Student: This site mixes oily side chains with acidic loops and exposed backbone. How does a binder cover the first while satisfying the polar groups around them? The target is an EF-hand domain-containing protein from Naegleria.

Target sequence: MKNRSFAPEQVQQFIGAFSQFDTEGDGSIDVRQVGHLMFLIGLTPSEEEVTNIMNEIEQANGDLIQRKRIEEAQMNEEEMEEPTIRMGFIDFLNKLEDFKNIHPEQFVAIESNMSDELQ

Starting minibinder: PPRRSIAERLRAALAKFARRMWRIGQEYVEYAERNGLDLDEVRESLARIFGRLMIRFLRRFFEEVERA

Predicted starting complex, target first:
Amino acid sequence: MKNRSFAPEQVQQFIGAFSQFDTEGDGSIDVRQVGHLMFLIGLTPSEEEVTNIMNEIEQANGDLIQRKRIEEAQMNEEEMEEPTIRMGFIDFLNKLEDFKNIHPEQFVAIESNMSDELQ
Amino acid sequence: PPRRSIAERLRAALAKFARRMWRIGQEYVEYAERNGLDLDEVRESLARIFGRLMIRFLRRFFEEVERA
């Protein structure tokens, strides 16, 4: 209903696709897979758009990790080591919102493209 | 004959599946909280997709066991 958030049916399809790229089973993906994941969903981002998403995740990932540490400082204080840039599902949803603002027409056909993947 | 029983292989694969679903679900709930979405709808939606993914996971697991 809101233009900024996805319908539950769309998010279900995104979860199904995202889970296929989570080879480690930890709820996140290697950010370098975001272009392939978007193609699996039925989107057609340009190479430049994929690169921009990756760069934004690298920046946000640092900020997000720092914010989580502040929020959890009293519960579990661990030193963070991030040799690989990872993309969580919430990061993916936010980037899909950004992409939808630019290419809303690509999201009209997603339901028909994704039904095969879930069955 | 396989070295591990089917039950042991299923348990390991199911643990990985459950961890994945738990992590993704927590992030969707967090997204919903940040965006003011109806959490009851989000949780209902998670139950539906996790159920469908579990059925698909079990089907694929046992098809692979039969093929081997």

Tutor: The binder starts with two helices against the site. On the first, I24, Y28 and Y31 cover a hydrophobic patch that includes the target's I15, F18, F89 and L93, while K16 and R20 meet its acidic loop at D22 to G25. The second lies along the target's Q12 to G16. All structures and binding changes here are computed, not measured.

Student: If we introduce E27L and Y31T, should we expect the binder to improve?

Tutor: No, expect a steep decline. The binder's E27 hydrogen-bonds to the target backbone at F89 and I90, which a leucine side chain cannot do, and threonine has little of Y31's reach toward L93 and E97. No reliable binding arrangement emerges, and either edit could be responsible.

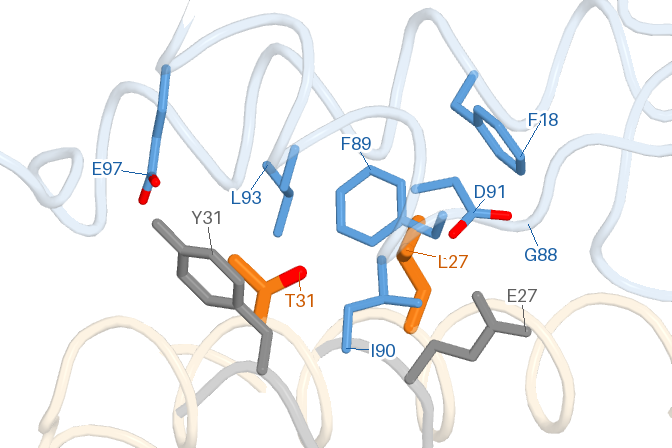
Y31T and E27L on the earlier pose near target F89, I90 and L93, with old side chains gray, new ones orange and target residues blue. The close-ups each come from a single predicted structure, whose polar contacts are dashed; the text goes by what most predictions agree on, which may be fewer bonds.

Student: Is E27K alone worse at binding than the current lead, our starting design?

Tutor: Yes, it is predicted to be far worse. Lysine finds a salt bridge with the target's D91 but gives up the backbone hydrogen bonds. The binder shifts, and its K16 and R20 lose their bonds to the loop backbone. Position 27 seems to need a hydrogen-bond acceptor.

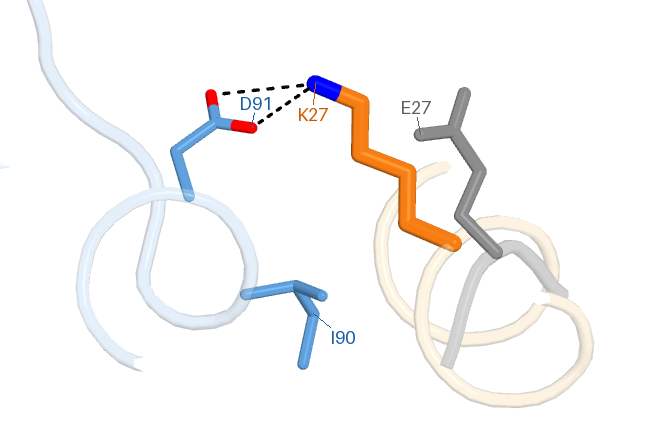
E27K beside target I90 and D91, with the old binder laid onto the new pose.

Student: What is the expected affinity change for L37F with R59I?

Tutor: A large decrease, with no dependable placement of the binder. Its loop residue L37 rests against the target's S5, while R59 has no lasting contact. Phenylalanine may be too bulky there, but the contacts don't settle it.

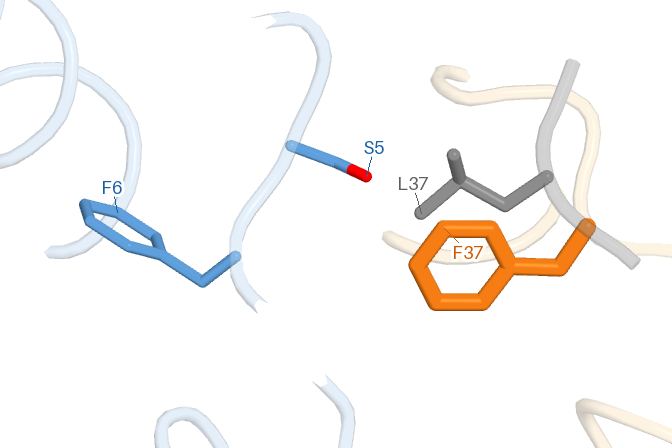
L37F near target S5 and F6.

Student: Is it true that R56E would leave binding unaffected?

Tutor: No, predicted binding drops sharply. The binder's R56 leans on the target's L118, and glutamate loses that contact. A negative charge may also be unwelcome beside the target's acidic tail.

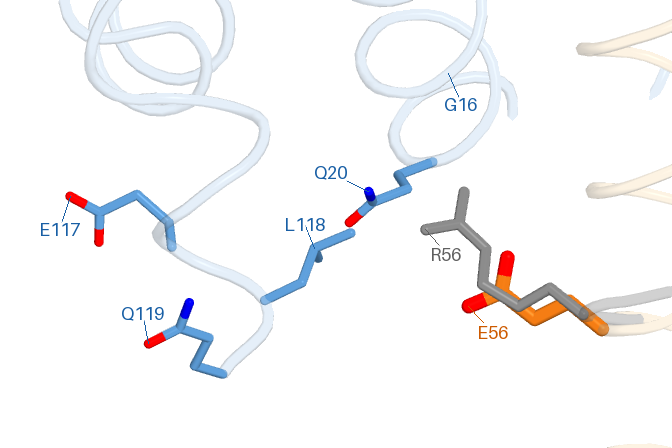
R56E near target Q20, E117 and L118.

Student: Should we expect N35R to improve the binder?

Tutor: Yes, improvement is expected. Asparagine, on the first helix, only grazes the target's E97. The longer, positive arginine forms a salt bridge with it and hydrogen-bonds to N94, which likely explains the gain. This mutant becomes the current lead.

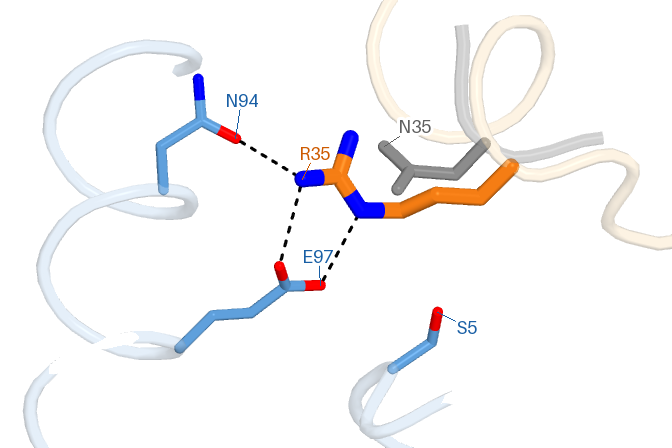
N35R near target N94 and E97.

Student: Is the mutant with E27L, S45R and R56V worse than the current lead?

Tutor: Yes, much worse in the prediction, which cannot place it reliably. Every replaced residue was hydrogen-bonding to the target: E27 to the F89 and I90 backbone, S45 to P8 and Q12, and R56 to the E117 backbone. The blame can't be divided.

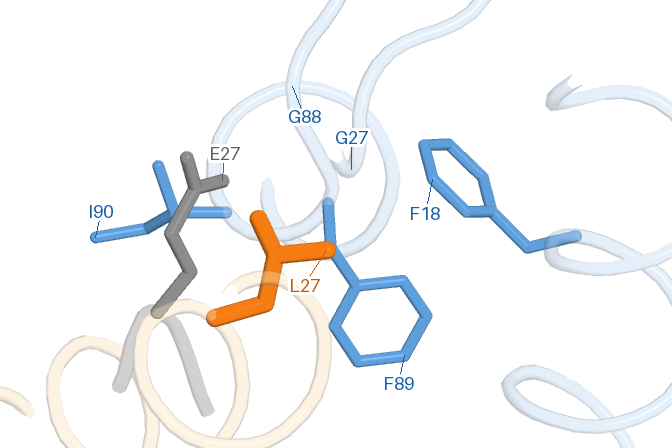
E27L on the earlier pose near target G88, F89 and I90.

Student: What affinity change is expected from I24F, E27F and S45N?

Tutor: A large decrease, without a trustworthy bound structure. The binder's I24 nestles among the target's I15, F18, S19 and F89, where a ring may not fit. Phenylalanine at 27 also removes the carboxylate, and asparagine enlarges the side chain facing Q12.

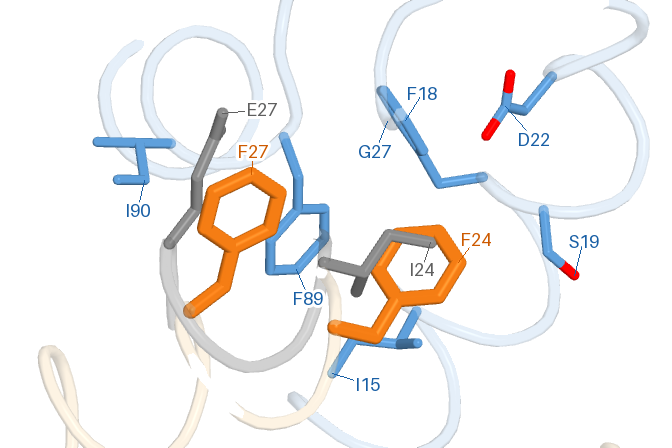
I24F and E27F near target I15, F18, F89 and I90.

Student: Would Y31W, R48E and I49V together leave binding unaffected?

Tutor: No, predicted binding rises. Tryptophan keeps tyrosine's contacts with the target's I90, L93 and E97, reaches F6 too, and hydrogen-bonds to N94 instead of E97. E48 hydrogen-bonds to the target's Q12, which arginine only brushed, while V49 retains Q12 and I15 but lets go of L118. The broader ring and new bond could both help. All three edits join the current lead.

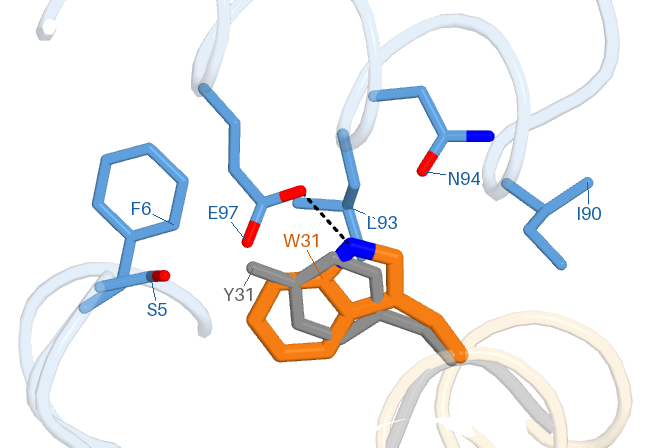
Y31W near target F6, I90, L93, N94 and E97.

Student: If we introduce K16E, E48D and R56F, should the binder improve?

Tutor: No, expect a big decline. None of the new side chains holds a steady contact. K16 was bonded to the backbone of the target's T23, and glutamate may be repelled by that acidic loop. Aspartate at 48 seems too short for Q12, while R56 had little contact to lose.

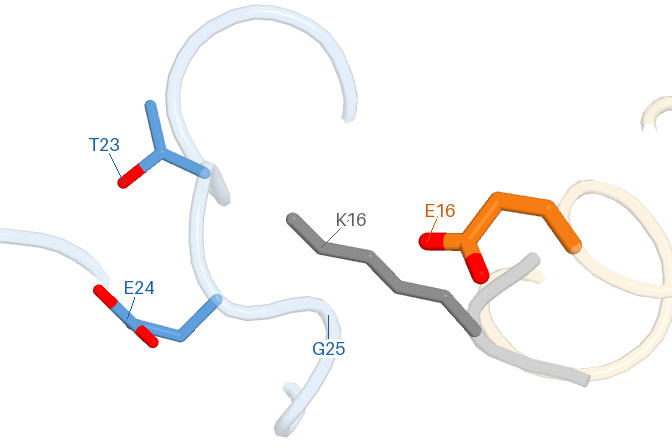
K16E beside target T23, E24 and G25.

Student: Is the R34F, S45Y and R56N mutant worse than the current lead?

Tutor: Yes, predicted to be far worse, with its position on the target uncertain. Both arginines only skim the surface, but the binder's S45 hydrogen-bonds closely with the target's Q12. Tyrosine might crowd that spot, though it isn't tested alone.

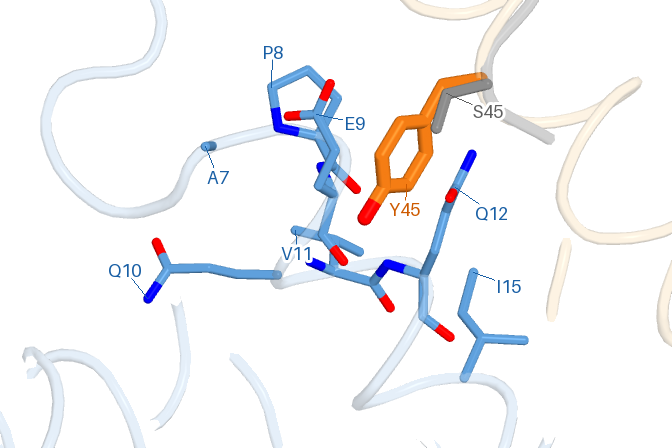
S45Y on the earlier pose near target P8, V11 and Q12.

Student: What is the expected affinity change for E30L, W31H and R56Y?

Tutor: A large decrease. Histidine still touches the target's I90 and L93 but loses F6, N94 and E97. L30 gives up glutamate's contact with I90, and Y56 merely brushes L118. The binder's E27 also loses its bond to the I90 backbone, so the damage seems to spread.

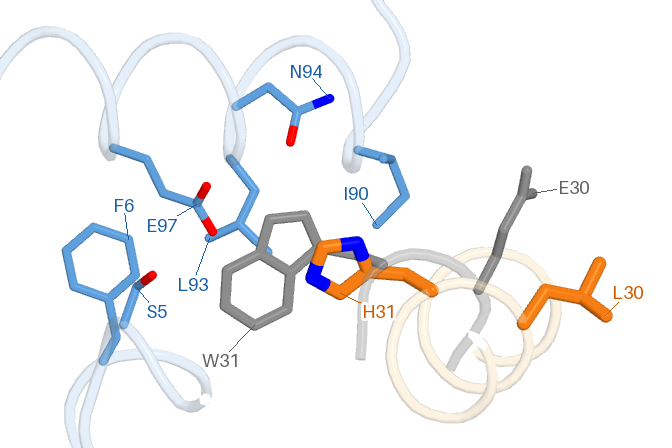
W31H and E30L near target F6, I90 and L93.

Student: Is it true that W31G alone would leave binding unaffected?

Tutor: No, predicted binding falls steeply, and no convincing complex forms. Glycine removes the whole ring covering the target's F6, I90 and L93, and may loosen the helix too. This isolates position 31 as important.

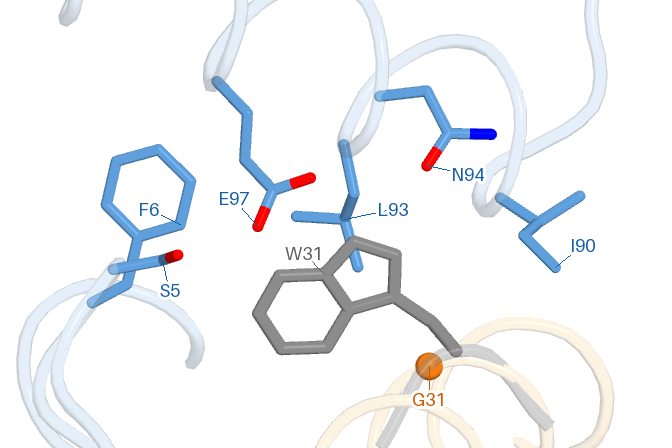
W31G on the earlier pose near target F6, I90 and L93.

Student: Should we expect E27D with F50I to improve the binder?

Tutor: Yes, a gain is expected. Aspartate keeps the hydrogen bonds to the target's F89 and I90 backbone and trades contact with G88 for F89. Isoleucine drops F50's faint contact with the target's I15, and the binder's W31 loses its bond to N94. The shorter carboxylate may fit more snugly, but neither edit can take sole credit. Both enter the current lead.

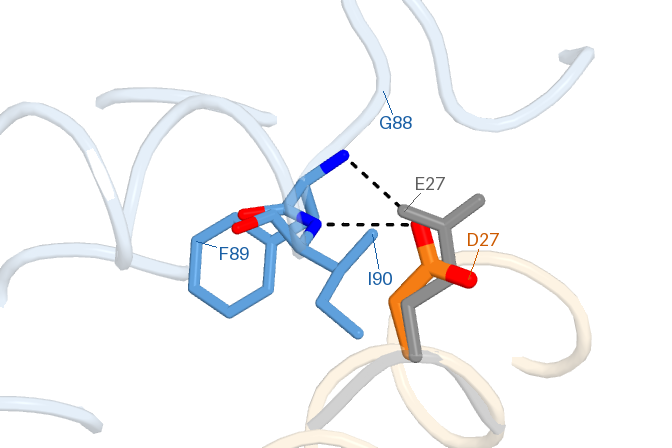
E27D beside target G88, F89 and I90.

Student: Is the mutant carrying R20Q, I24L and E30P worse than the current lead?

Tutor: Yes, far worse by prediction. Glutamine still hydrogen-bonds to the target's D22 but cannot form arginine's salt bridge. Leucine keeps F18 and F89 yet loses I15 and S19. Proline leaves I90 and may distort the helix, which could explain why the binder's D27 loses its bonds to the target backbone.

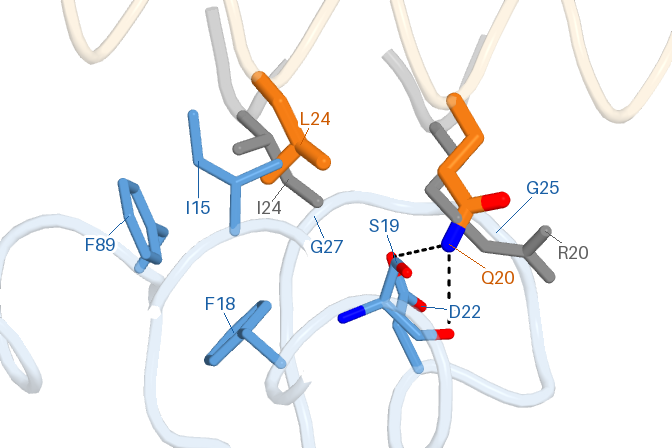
R20Q and I24L near target I15, F18, D22 and F89.

Student: What affinity change is expected for R19M, I24R and R60G?

Tutor: A large decrease, with no well-defined complex. The binder's R19 and R60 hydrogen-bond to the target backbone at G25 and L118, and their replacements lack those donors. Arginine at 24 would also push a charge into the hydrophobic patch.

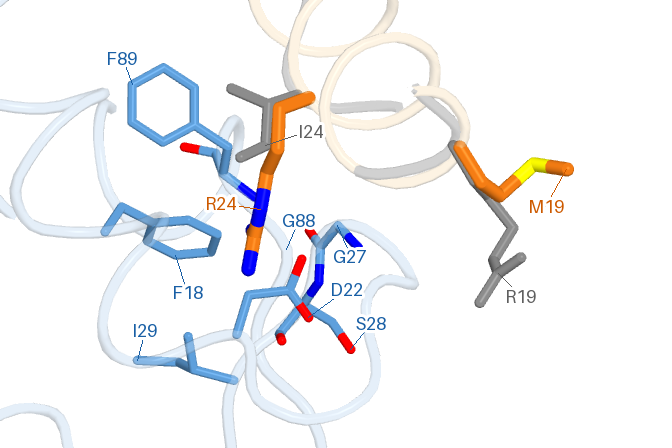
I24R and R19M on the earlier pose near target F18, D22 and F89.

Student: Would D27R, R34Q and L46K leave binding unaffected?

Tutor: No, predicted binding drops heavily, and the placement becomes unreliable. The binder's R34 and L46 have only glancing contacts, with the target's I90 and I15. Losing the acceptor at 27 is a plausible cause, given E27K, though the other edits may contribute.

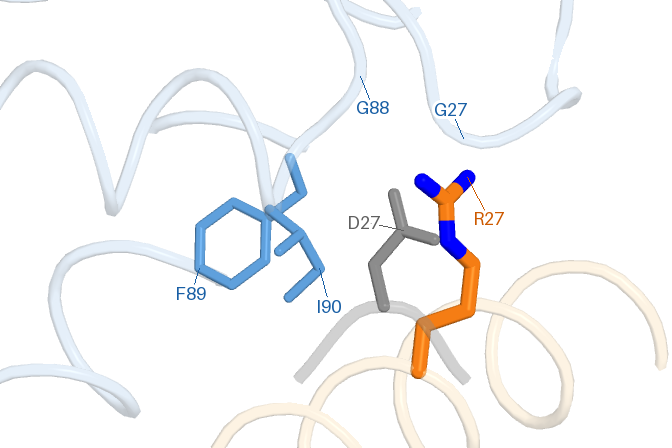
D27R beside target G88, F89 and I90.

Student: If we introduce I24N and R52M, should we expect improvement?

Tutor: No, expect a severe decline, with no credible bound arrangement. Asparagine puts a polar amide against the target's F18 and F89, and methionine gives up R52's hydrogen bond to the target's Q12. Either could be costly.

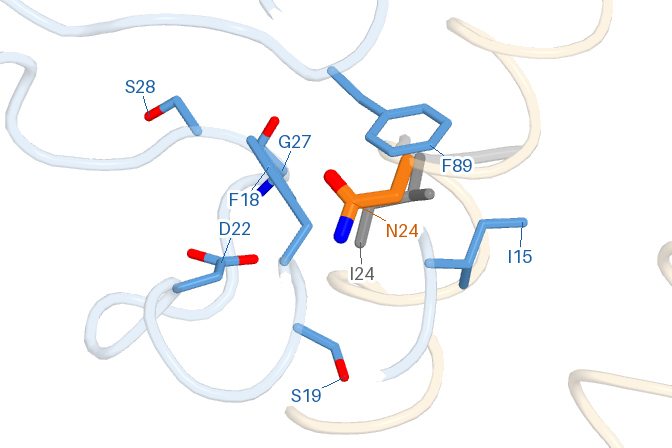
I24N on the earlier pose near target I15, F18 and F89.

Student: Is L46W worse at binding than the current lead?

Tutor: Yes, it is predicted to be much worse. Tryptophan presses against the target's I15, which leucine hardly reaches, so the contacts don't explain the loss. Perhaps its bulk strains the fit between the binder's helices.

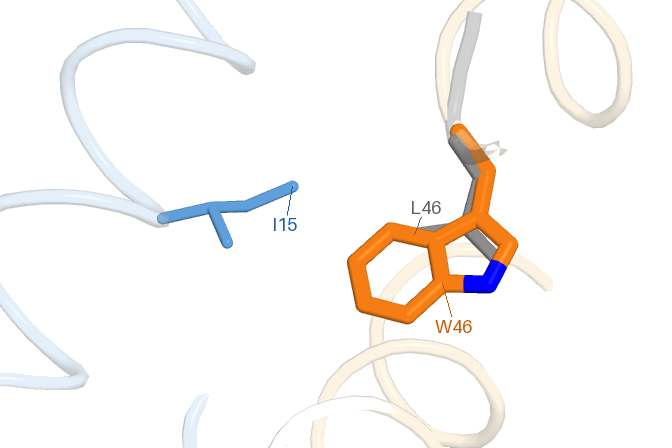
L46W beside target I15.

Student: What is the expected affinity change for E41Q?

Tutor: None to speak of. Glutamine keeps the contact with the target's P8 but loses the salt bridge to R4, and the binder's L37 also leaves R4. Those peripheral contacts apparently add little. The current lead keeps E41.

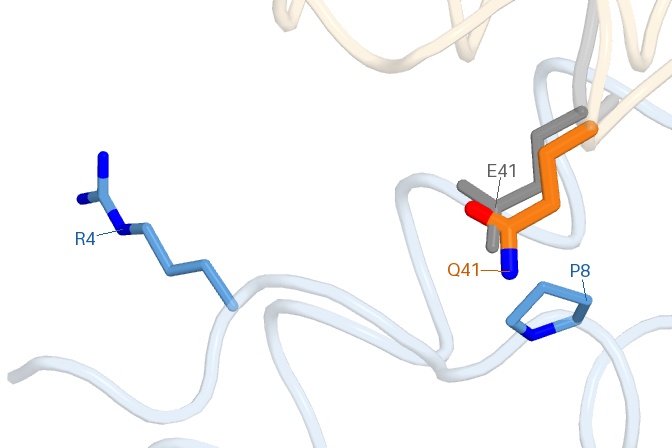
E41Q near target R4 and P8.

Student: Which design comes out best overall?

Tutor: The one carrying E27D, Y31W, N35R, R48E, I49V and F50I. It is predicted to bind far better than the start, with a confidently modelled interface.

Final sequence: PPRRSIAERLRAALAKFARRMWRIGQDYVEWAERRGLDLDEVRESLAEVIGRLMIRFLRRFFEEVERA

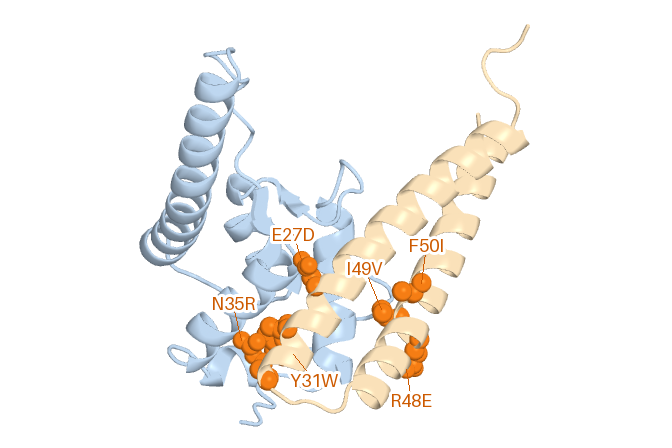
The whole final complex, with the target pale blue, the binder pale orange and side chains that differ from the start as orange spheres.

Student: So what does this target want from a binder?

Tutor: The predictions favor a hydrophobic center with well-matched polar partners around it. On the binder's first helix, that means isoleucine at 24 against the target's I15, F18 and F89, with Y28 alongside, and a large aromatic at 31 over I90 and L93. Position 27 needs a carboxylate for the backbone of F89 and I90. Arginine at 35 suits the target's N94 and E97, and the best design keeps K16, R19 and R20 along the acidic loop.

On the second helix, the binder's S45, E48 and R52 hydrogen-bond to the target's Q12, with V49 against I15, though their individual worth is untested. The charge at 41 appears dispensable.

The predictions disfavor positive or oily residues at 27, a small residue at 31, tryptophan at 46 and glutamate at 56. Replacing I24 or enlarging S45 also looks risky, although that evidence comes only from combined edits.